A phenylalanine, with an asparagine and a serine just before it on the same strand, is a handy landmark on our target, a YmaF family protein from Bacillaceae. We follow a 75-residue helical minibinder as it is edited against this protein. Every structure and binding effect described here is predicted rather than measured.

Target sequence: MGFIIGAVKPHHAHLIVAKTSVSHNHFHIINSFTRSVNGNSFDRHFHLFRGVTSYDNKHFHRFYGKTGPAIPLPDGSHYHVFEGETYVNLDEPLKITLGEQEEMDALYPKHNHRFSGKTSDIVGEDPFVNGKSTMNKSSGFK

Starting binder: QREPREAIEIIEDMFERAEAIIAIMQSESNPKRVVKAFRRAAKQFLDILGKVAGSSSARQIVKQEIKYVKKIMKS

Here is the predicted structure of the unmutated complex.
């Protein structure tokens, strides 16, 4: 009984979709995934996340963060709330074709953006209701 | 500056996420939404890589990595 610890653990992640705050008269779109963790709806786990924004206004930003704790959904899944700030745009790679161009691009005004939102429900293994409800789908049902 | 360090780090980060998502998809009950979301995320990475990769050997590496990511997305 106690030796089943170490069996394959459920793994899941969440989708992150957000529109950043407006800064310097523009915004970016975030489309990313959290890192996967082994947790359930009631253990208050969190996920780390990072990525890059959409390319808008001739630049992009890197971002990272962690979500808040798991928040249960009625169907046994869960989501998280997240918020954060992107890195400053001048810390990002620039086109490297010309050294003089890189110096001019480094003079581009520095800024960052805030972002917040709710993740999707779980992606991957759902230790609470995983597979059972979806495995009972009848053929021809859509 | 021949090889943009940030572009290489972004590519490596993208591949790490792709491998993690592929592993999760084996147990995913709704893989279509995950593929769609991954396509959007990958498109943002690919768009940025196309803009920051120069005429250096890093550009060739970036193109090869982009092809690999696209192949994973189709499987």
């Amino acid at each position: 009984m106690g030796f089943i610890i170490g069996a394959v653990k459920p793994h899941h992640a969440h989708l992150i979709v957000a529109k950043t705050s407006v800064s310097h008269n523009h915004f970016h779109i975030i489309n990313s995934f959290t890192r996967s963790v082994n947790g359930n709806s009631f253990d208050r786990h969190f996920h780390l996340f990072r990525g890059v924004t959409s390319y808008d206004n001739k630049h992009f930003h890197r971002f990272y963060g962690k979500t808040g704790p798991a928040i249960p959904l009625p169907d046994g899944s869960h989501y998280h709330v997240f918020e954060g700030e992107t890195y400053v745009n001048l810390d990002e790679p620039l086109k490297i074709t010309l050294g003089e161009q890189e110096e001019m691009d480094a003079l581009y005004p520095k800024h960052n953006h805030r972002f917040s939102g709710k993740t999707s429900d779980i992606v991957g293994e759902d230790p609470f209701v995983n597979g059972k409800s979806t495995m009972n789908k009848s053929s021809g049902f859509k | 500056q021949r090889e943009p360090r940030e572009a290489i780090e972004i590519i490596e980060d993208m591949f790490e996420r792709a491998e993690a998502i592929i592993a999760i998809m084996q147990s995913e009950s709704n893989p279509k939404r995950v593929v769609k979301a991954f396509r959007r995320a990958a498109k943002q990475f690919l768009d940025i890589l196309g803009k920051v990769a120069g005429s250096s050997s890093a550009r060739q590496i970036v193109k090869q990595e982009i092809k690999y990511v696209k192949k994973i997305m189709k499987s």

Each design is compared with its parent, the best binder so far, and every swap is in the binder.

We begin with K51R, in helix 2. The starting binder has no reliable placement on the target, so K51 has no known partner. The design is predicted to perform like the parent, which stays. Its placement is still uncertain, and the charge is unchanged.

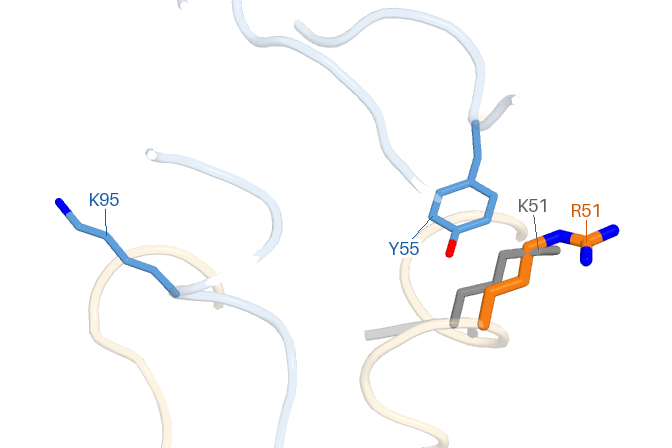
K51R near target Y55 and K95, with the old side chain gray, the new one orange and target residues blue. These views use one predicted model apiece and draw its polar contacts as dashes; a bond that most other predictions lack is treated as absent in the text.

R40T replaces a helix 2 arginine whose contacts are likewise unknown. With this swap, binding is expected to be poorer, and it is dropped. No dependable pose emerges to explain why.

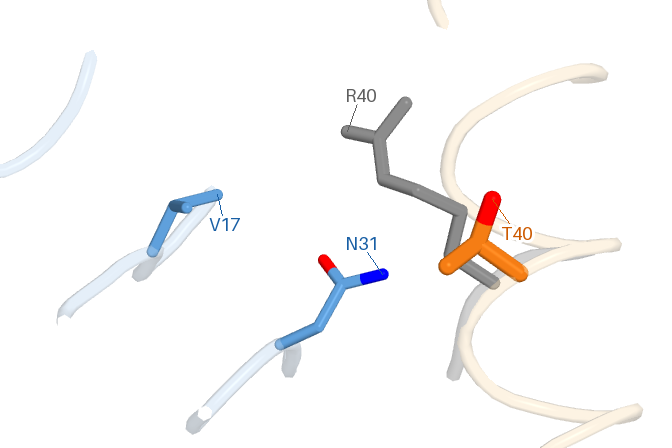
R40T with target V17 and N31.

E28S+A37E changes a loop residue and a helix 2 residue, neither yet located on the target. This variant is predicted to bind less avidly than the parent, which we keep. The pose remains unresolved, and neither swap can be singled out.

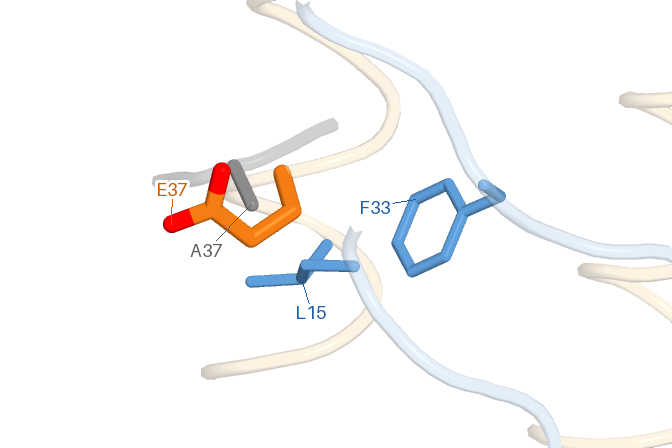
A37E with target L15 and F33.

R2I+F45Y alters the N-terminal loop and helix 2, again with no known contacts. The design is predicted to outperform the parent and replaces it. A credible pose appears, with Y45 against target V52 and I2 making no lasting contact. Either swap, or both, could be responsible.

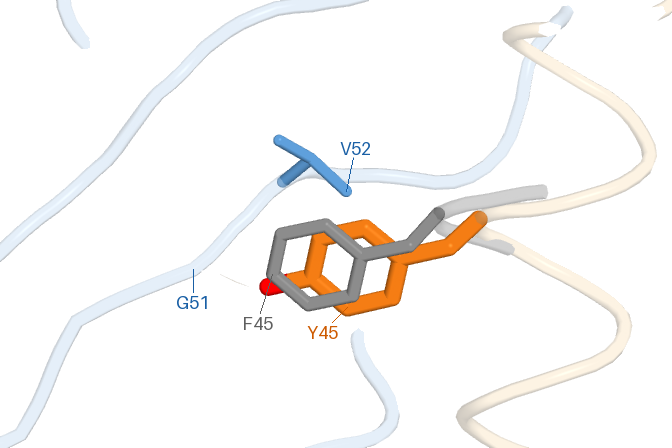
F45Y with target G51 and V52.

A41L enlarges a helix 2 alanine that rests on target N31. Binding is expected to be comparable, so the parent stays. The leucine lies against target F33, apparently exchanging one contact for another without net gain.

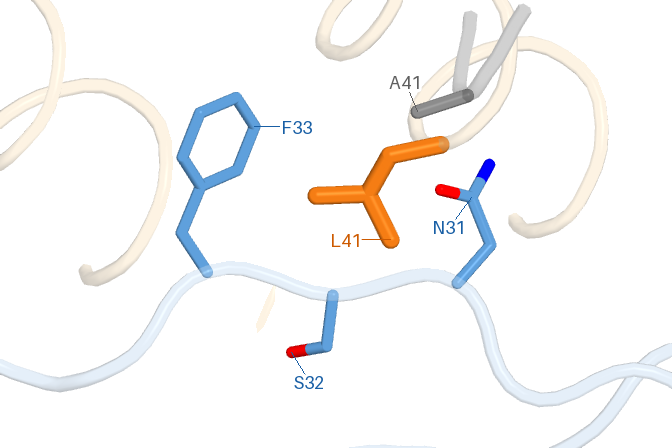
A41L with target N31, S32 and F33.

E9I replaces a helix 1 glutamate that forms a salt bridge with target R62. The variant is predicted to bind more avidly and becomes the parent. I9 only grazes R62, while binder R17 gains a hydrogen bond to target S32 and is no longer close to the like charge of target R35. That relief may contribute, and an exposed salt bridge is often worth little because water competes for both partners.

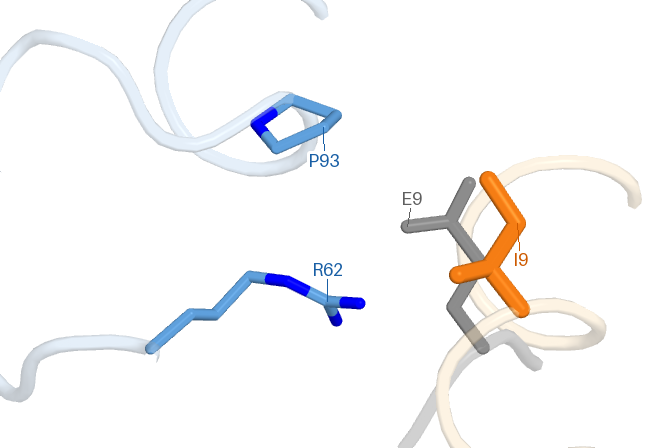
E9I with target R62 and P93.

R17Q changes that helix 1 arginine, which hydrogen-bonds to target S32 and the backbone of target R50. The design is predicted to beat the parent and is carried forward. Q17 retains the backbone bond. Glutamine probably suits this spot because it can hydrogen-bond without bringing positive charge near target R35 and R50.

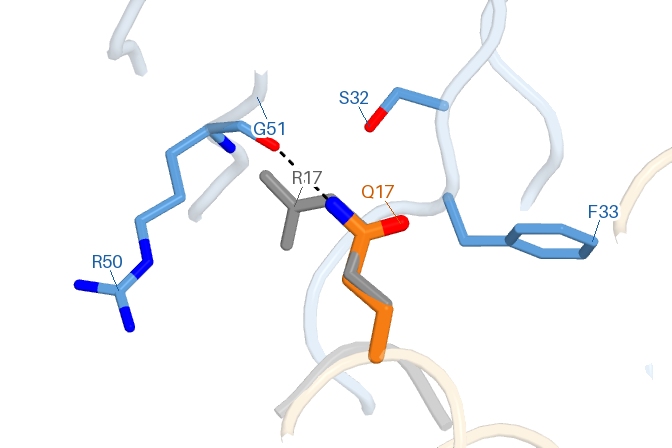
R17Q with target S32, F33, R50 and G51.

E6M replaces a helix 1 glutamate lying against target L94. We expect comparable binding and keep the parent. The pose shifts, M6 brushes target F60, and binder Q44 settles on target N31. The added hydrophobicity seems to find no snug fit.

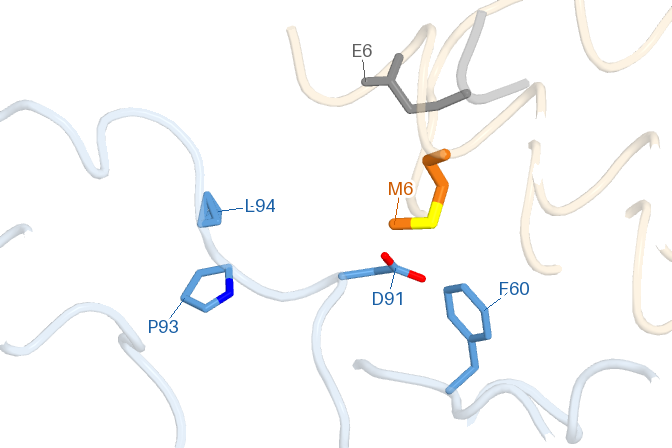
E6M with target F60, D91, P93 and L94.

A41I returns to the helix 2 alanine, here only just in reach of target N31. This variant is expected to bind more avidly and takes over as parent. I41 covers target N31, S32 and F33, and the pose shifts. Binder E6, I10 and Q17 now meet target F60, V52 and F33, respectively, while Q17 loses its bond to R50 and binder V34 and F38 lose contacts. Isoleucine branches nearer the backbone than leucine and may fit this strand better, although leucine was tried in an earlier parent.

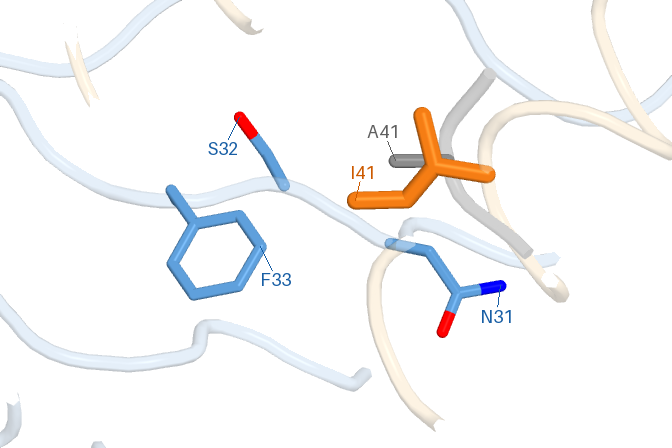
A41I with target N31, S32 and F33.

In A20I+K51R, the helix 1 alanine skims target T34 and the helix 2 lysine rests on target Y55. The design is predicted to outperform the parent, and both swaps are kept. I20 lies against target R35, R51 stays on Y55, and binder V34 leaves target F33. Covering the arginine's hydrocarbon stem may help, but the credit cannot be divided: K51R was tried alone only before there was a pose.

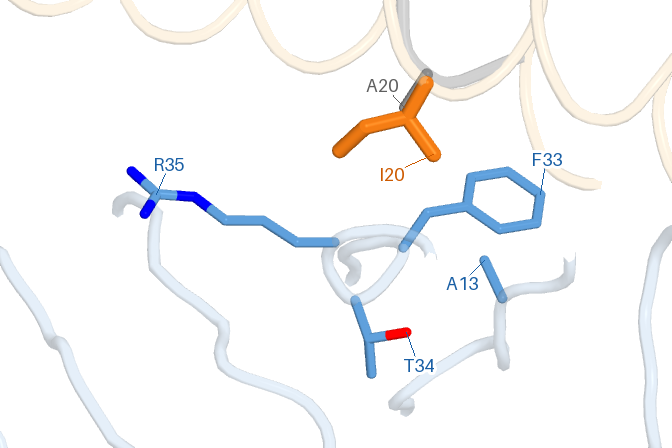
A20I with target A13, F33, T34 and R35.

E6Q neutralizes the helix 1 glutamate, now lying on target F60. Binding is expected to be comparable, and the parent stands. Q6 just reaches target L90, and nearby contacts rearrange. Together with E6M, this suggests that the charge here matters little.

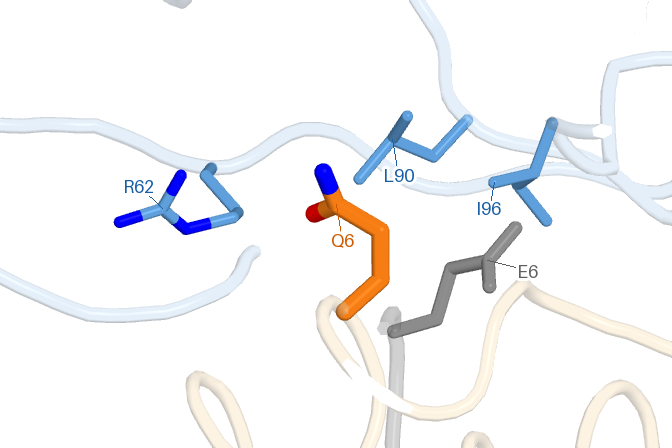
E6Q, with the old binder laid onto the new pose, and target R62, L90 and I96.

Q17D replaces the helix 1 glutamine, which now lies on target F33 and hydrogen-bonds to its backbone and to target S32. The variant is predicted to bind far less avidly and is discarded. D17 holds no stable contact, and binder I10 and E16 lose their packing on target V52 and R50. Aspartate is shorter and cannot donate a side-chain hydrogen bond, which probably outweighs any attraction to the nearby arginines.

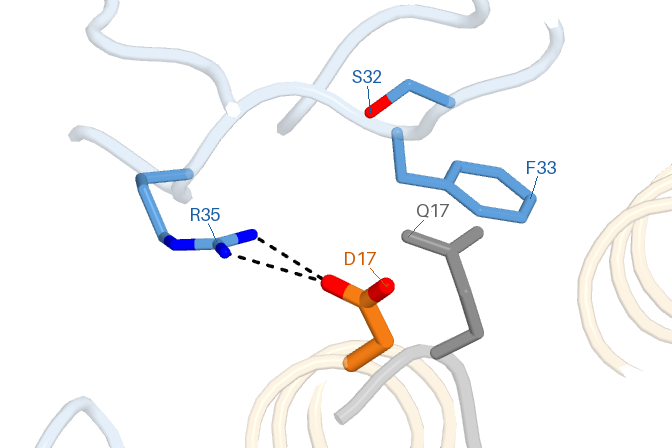
Q17D with target S32, F33 and R35.

I20T puts a smaller, polar residue where helix 1 meets target R35. The design is predicted to match the parent, which stays. T20 lightly touches target A13 and the stretch from F33 to S36. Threonine shares isoleucine's branching, and the full hydrophobic bulk appears unnecessary.

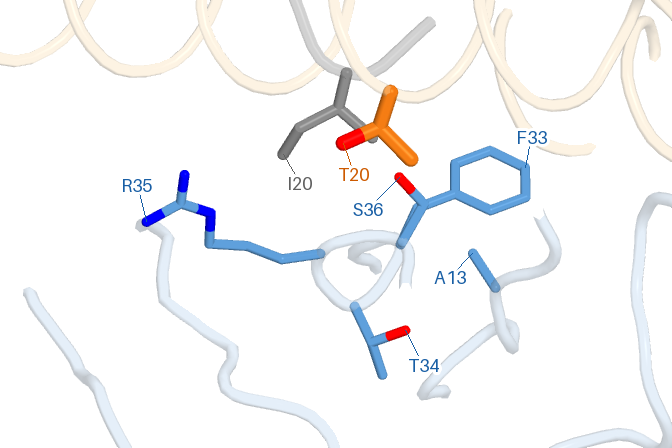
I20T with target A13, F33, T34, R35 and S36.

R51N shortens the helix 2 residue resting on target Y55. We expect similar binding and retain the parent. N51 still lies on the ring, while contacts elsewhere come and go. This contact seems to need neither length nor positive charge.

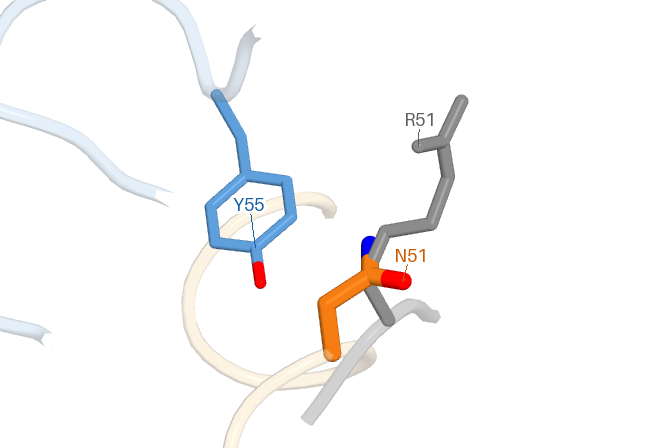
R51N with target Y55.

E16I removes a helix 1 glutamate that forms salt bridges with target R35 and R50 and leans on R50. The variant is expected to bind about as well, so it is not adopted. I16 keeps the packing on R50, and binder R5 meets target E92. Nonpolar contact may make up for the lost charge pairing.

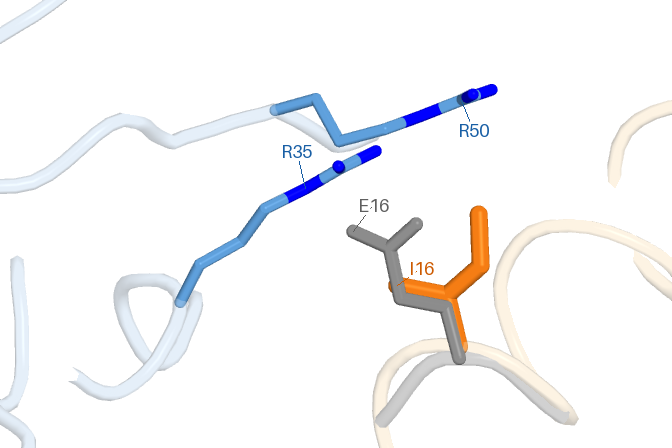
E16I with target R35 and R50.

E16Y puts a ring in place of the same bridging glutamate. The design is predicted to perform like the parent, which stays. Y16 lies against both target arginines and hydrogen-bonds to R35, while binder Q17 loses its packing on target F33. These arginines seem to accept acidic, aliphatic and aromatic partners alike.

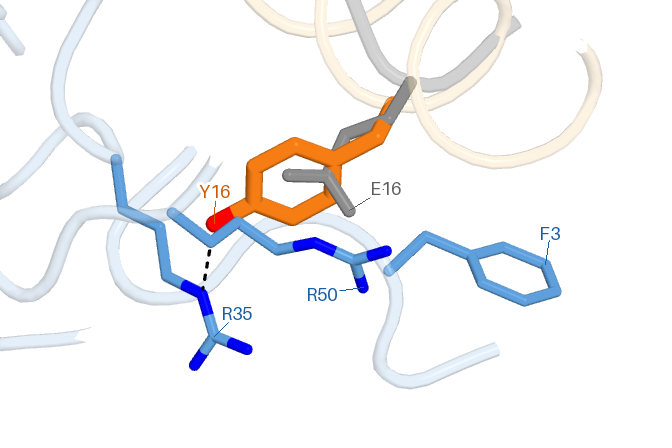
E16Y with target F3, R35 and R50.

R5E reverses the charge of a helix 1 residue lying on target P93 and I96. Binding is expected to be comparable, and the parent is unchanged. E5 has no persistent partner, but binder Q44 gains a hydrogen bond to the backbone of target I29 amid other rearrangements. The old contact is probably peripheral.

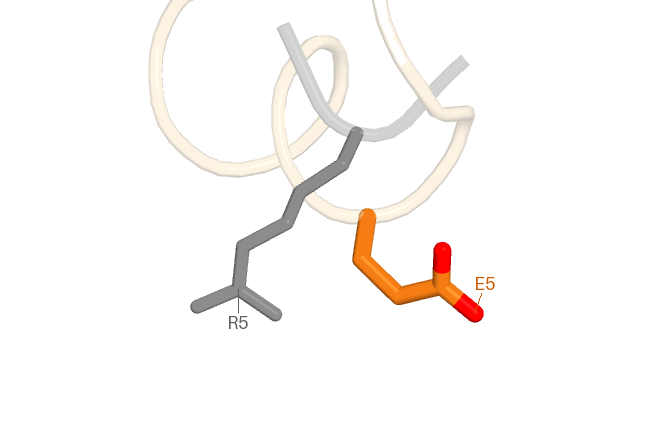
R5E, with the old binder laid onto the new pose and no target residue close enough to draw.

I10K introduces a charge where helix 1 sits against target V52. This variant is predicted to bind far less avidly and is rejected. K10 lies on target F60 instead. Binder D13 loses target G51, and binder Q44 trades its bond to the V52 backbone for one to target N31. A charge is probably costly on this nonpolar patch, with target R62 nearby.

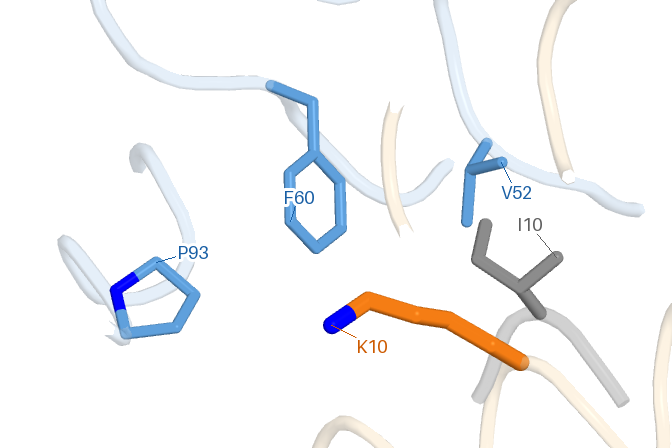
I10K with target V52, F60 and P93.

I10T+Q17T changes both the helix 1 isoleucine on target V52 and the glutamine bonded to target S32 and F33. The design is predicted to fall far below the parent and is dropped. The pose shifts: T10 hydrogen-bonds to target R62, binder D13 leaves target G51 and pairs with R62, and T17 only skims F33. The new polar contacts apparently cannot replace the old ones, though we cannot apportion the loss between the swaps.

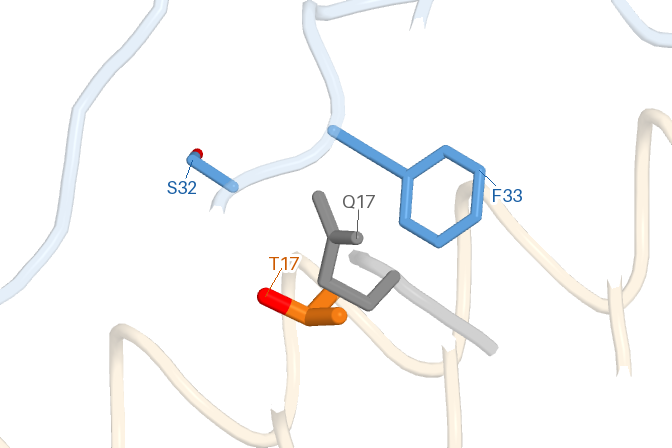
Q17T with target S32 and F33.

The best design overall is therefore R2I+E9I+R17Q+A20I+A41I+F45Y+K51R. It is predicted to bind far better than the start, with a confidently modelled interface.

Final binder: QIEPREAIIIIEDMFEQAEIIIAIMQSESNPKRVVKAFRRIAKQYLDILGRVAGSSSARQIVKQEIKYVKKIMKS

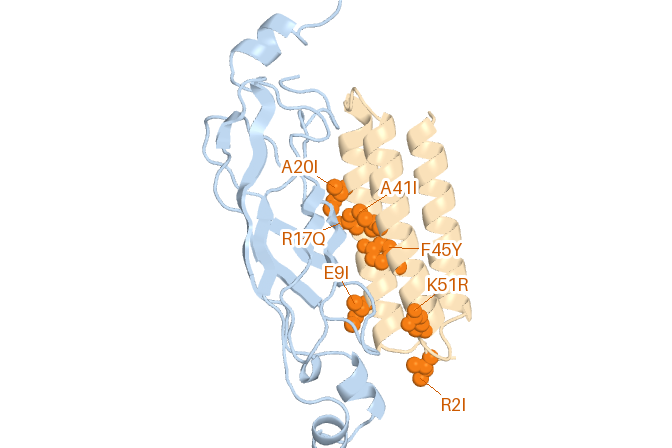
The final complex, with the target pale blue, the binder pale orange and side chains that differ from the start as orange spheres.

What does this target want? The predictions favor a binder that covers the strand from N31 to F33 and the neighboring patch at V52. Binder position 41 does best with isoleucine across that strand, and binder I21, I24 and A37 also surround target F33. Position 17 favors glutamine, neutral and long enough to hydrogen-bond to target S32 and the F33 backbone. Position 10 favors a hydrophobic side chain on target V52, and position 9 prefers isoleucine to glutamate beside target R62 and P93.

Binder D13 and Q44 bond to the target V52 backbone, and binder R33 pairs with target D121, but these were never varied. Positions 5, 6, 16, 20 and 51 tolerate the alternatives tried. The predictions argue against lysine at 10, aspartate or arginine at 17, and threonine at both together. They also caution against valuing a salt bridge for its own sake, since those at 9 and 16 can be given up without a predicted loss in binding.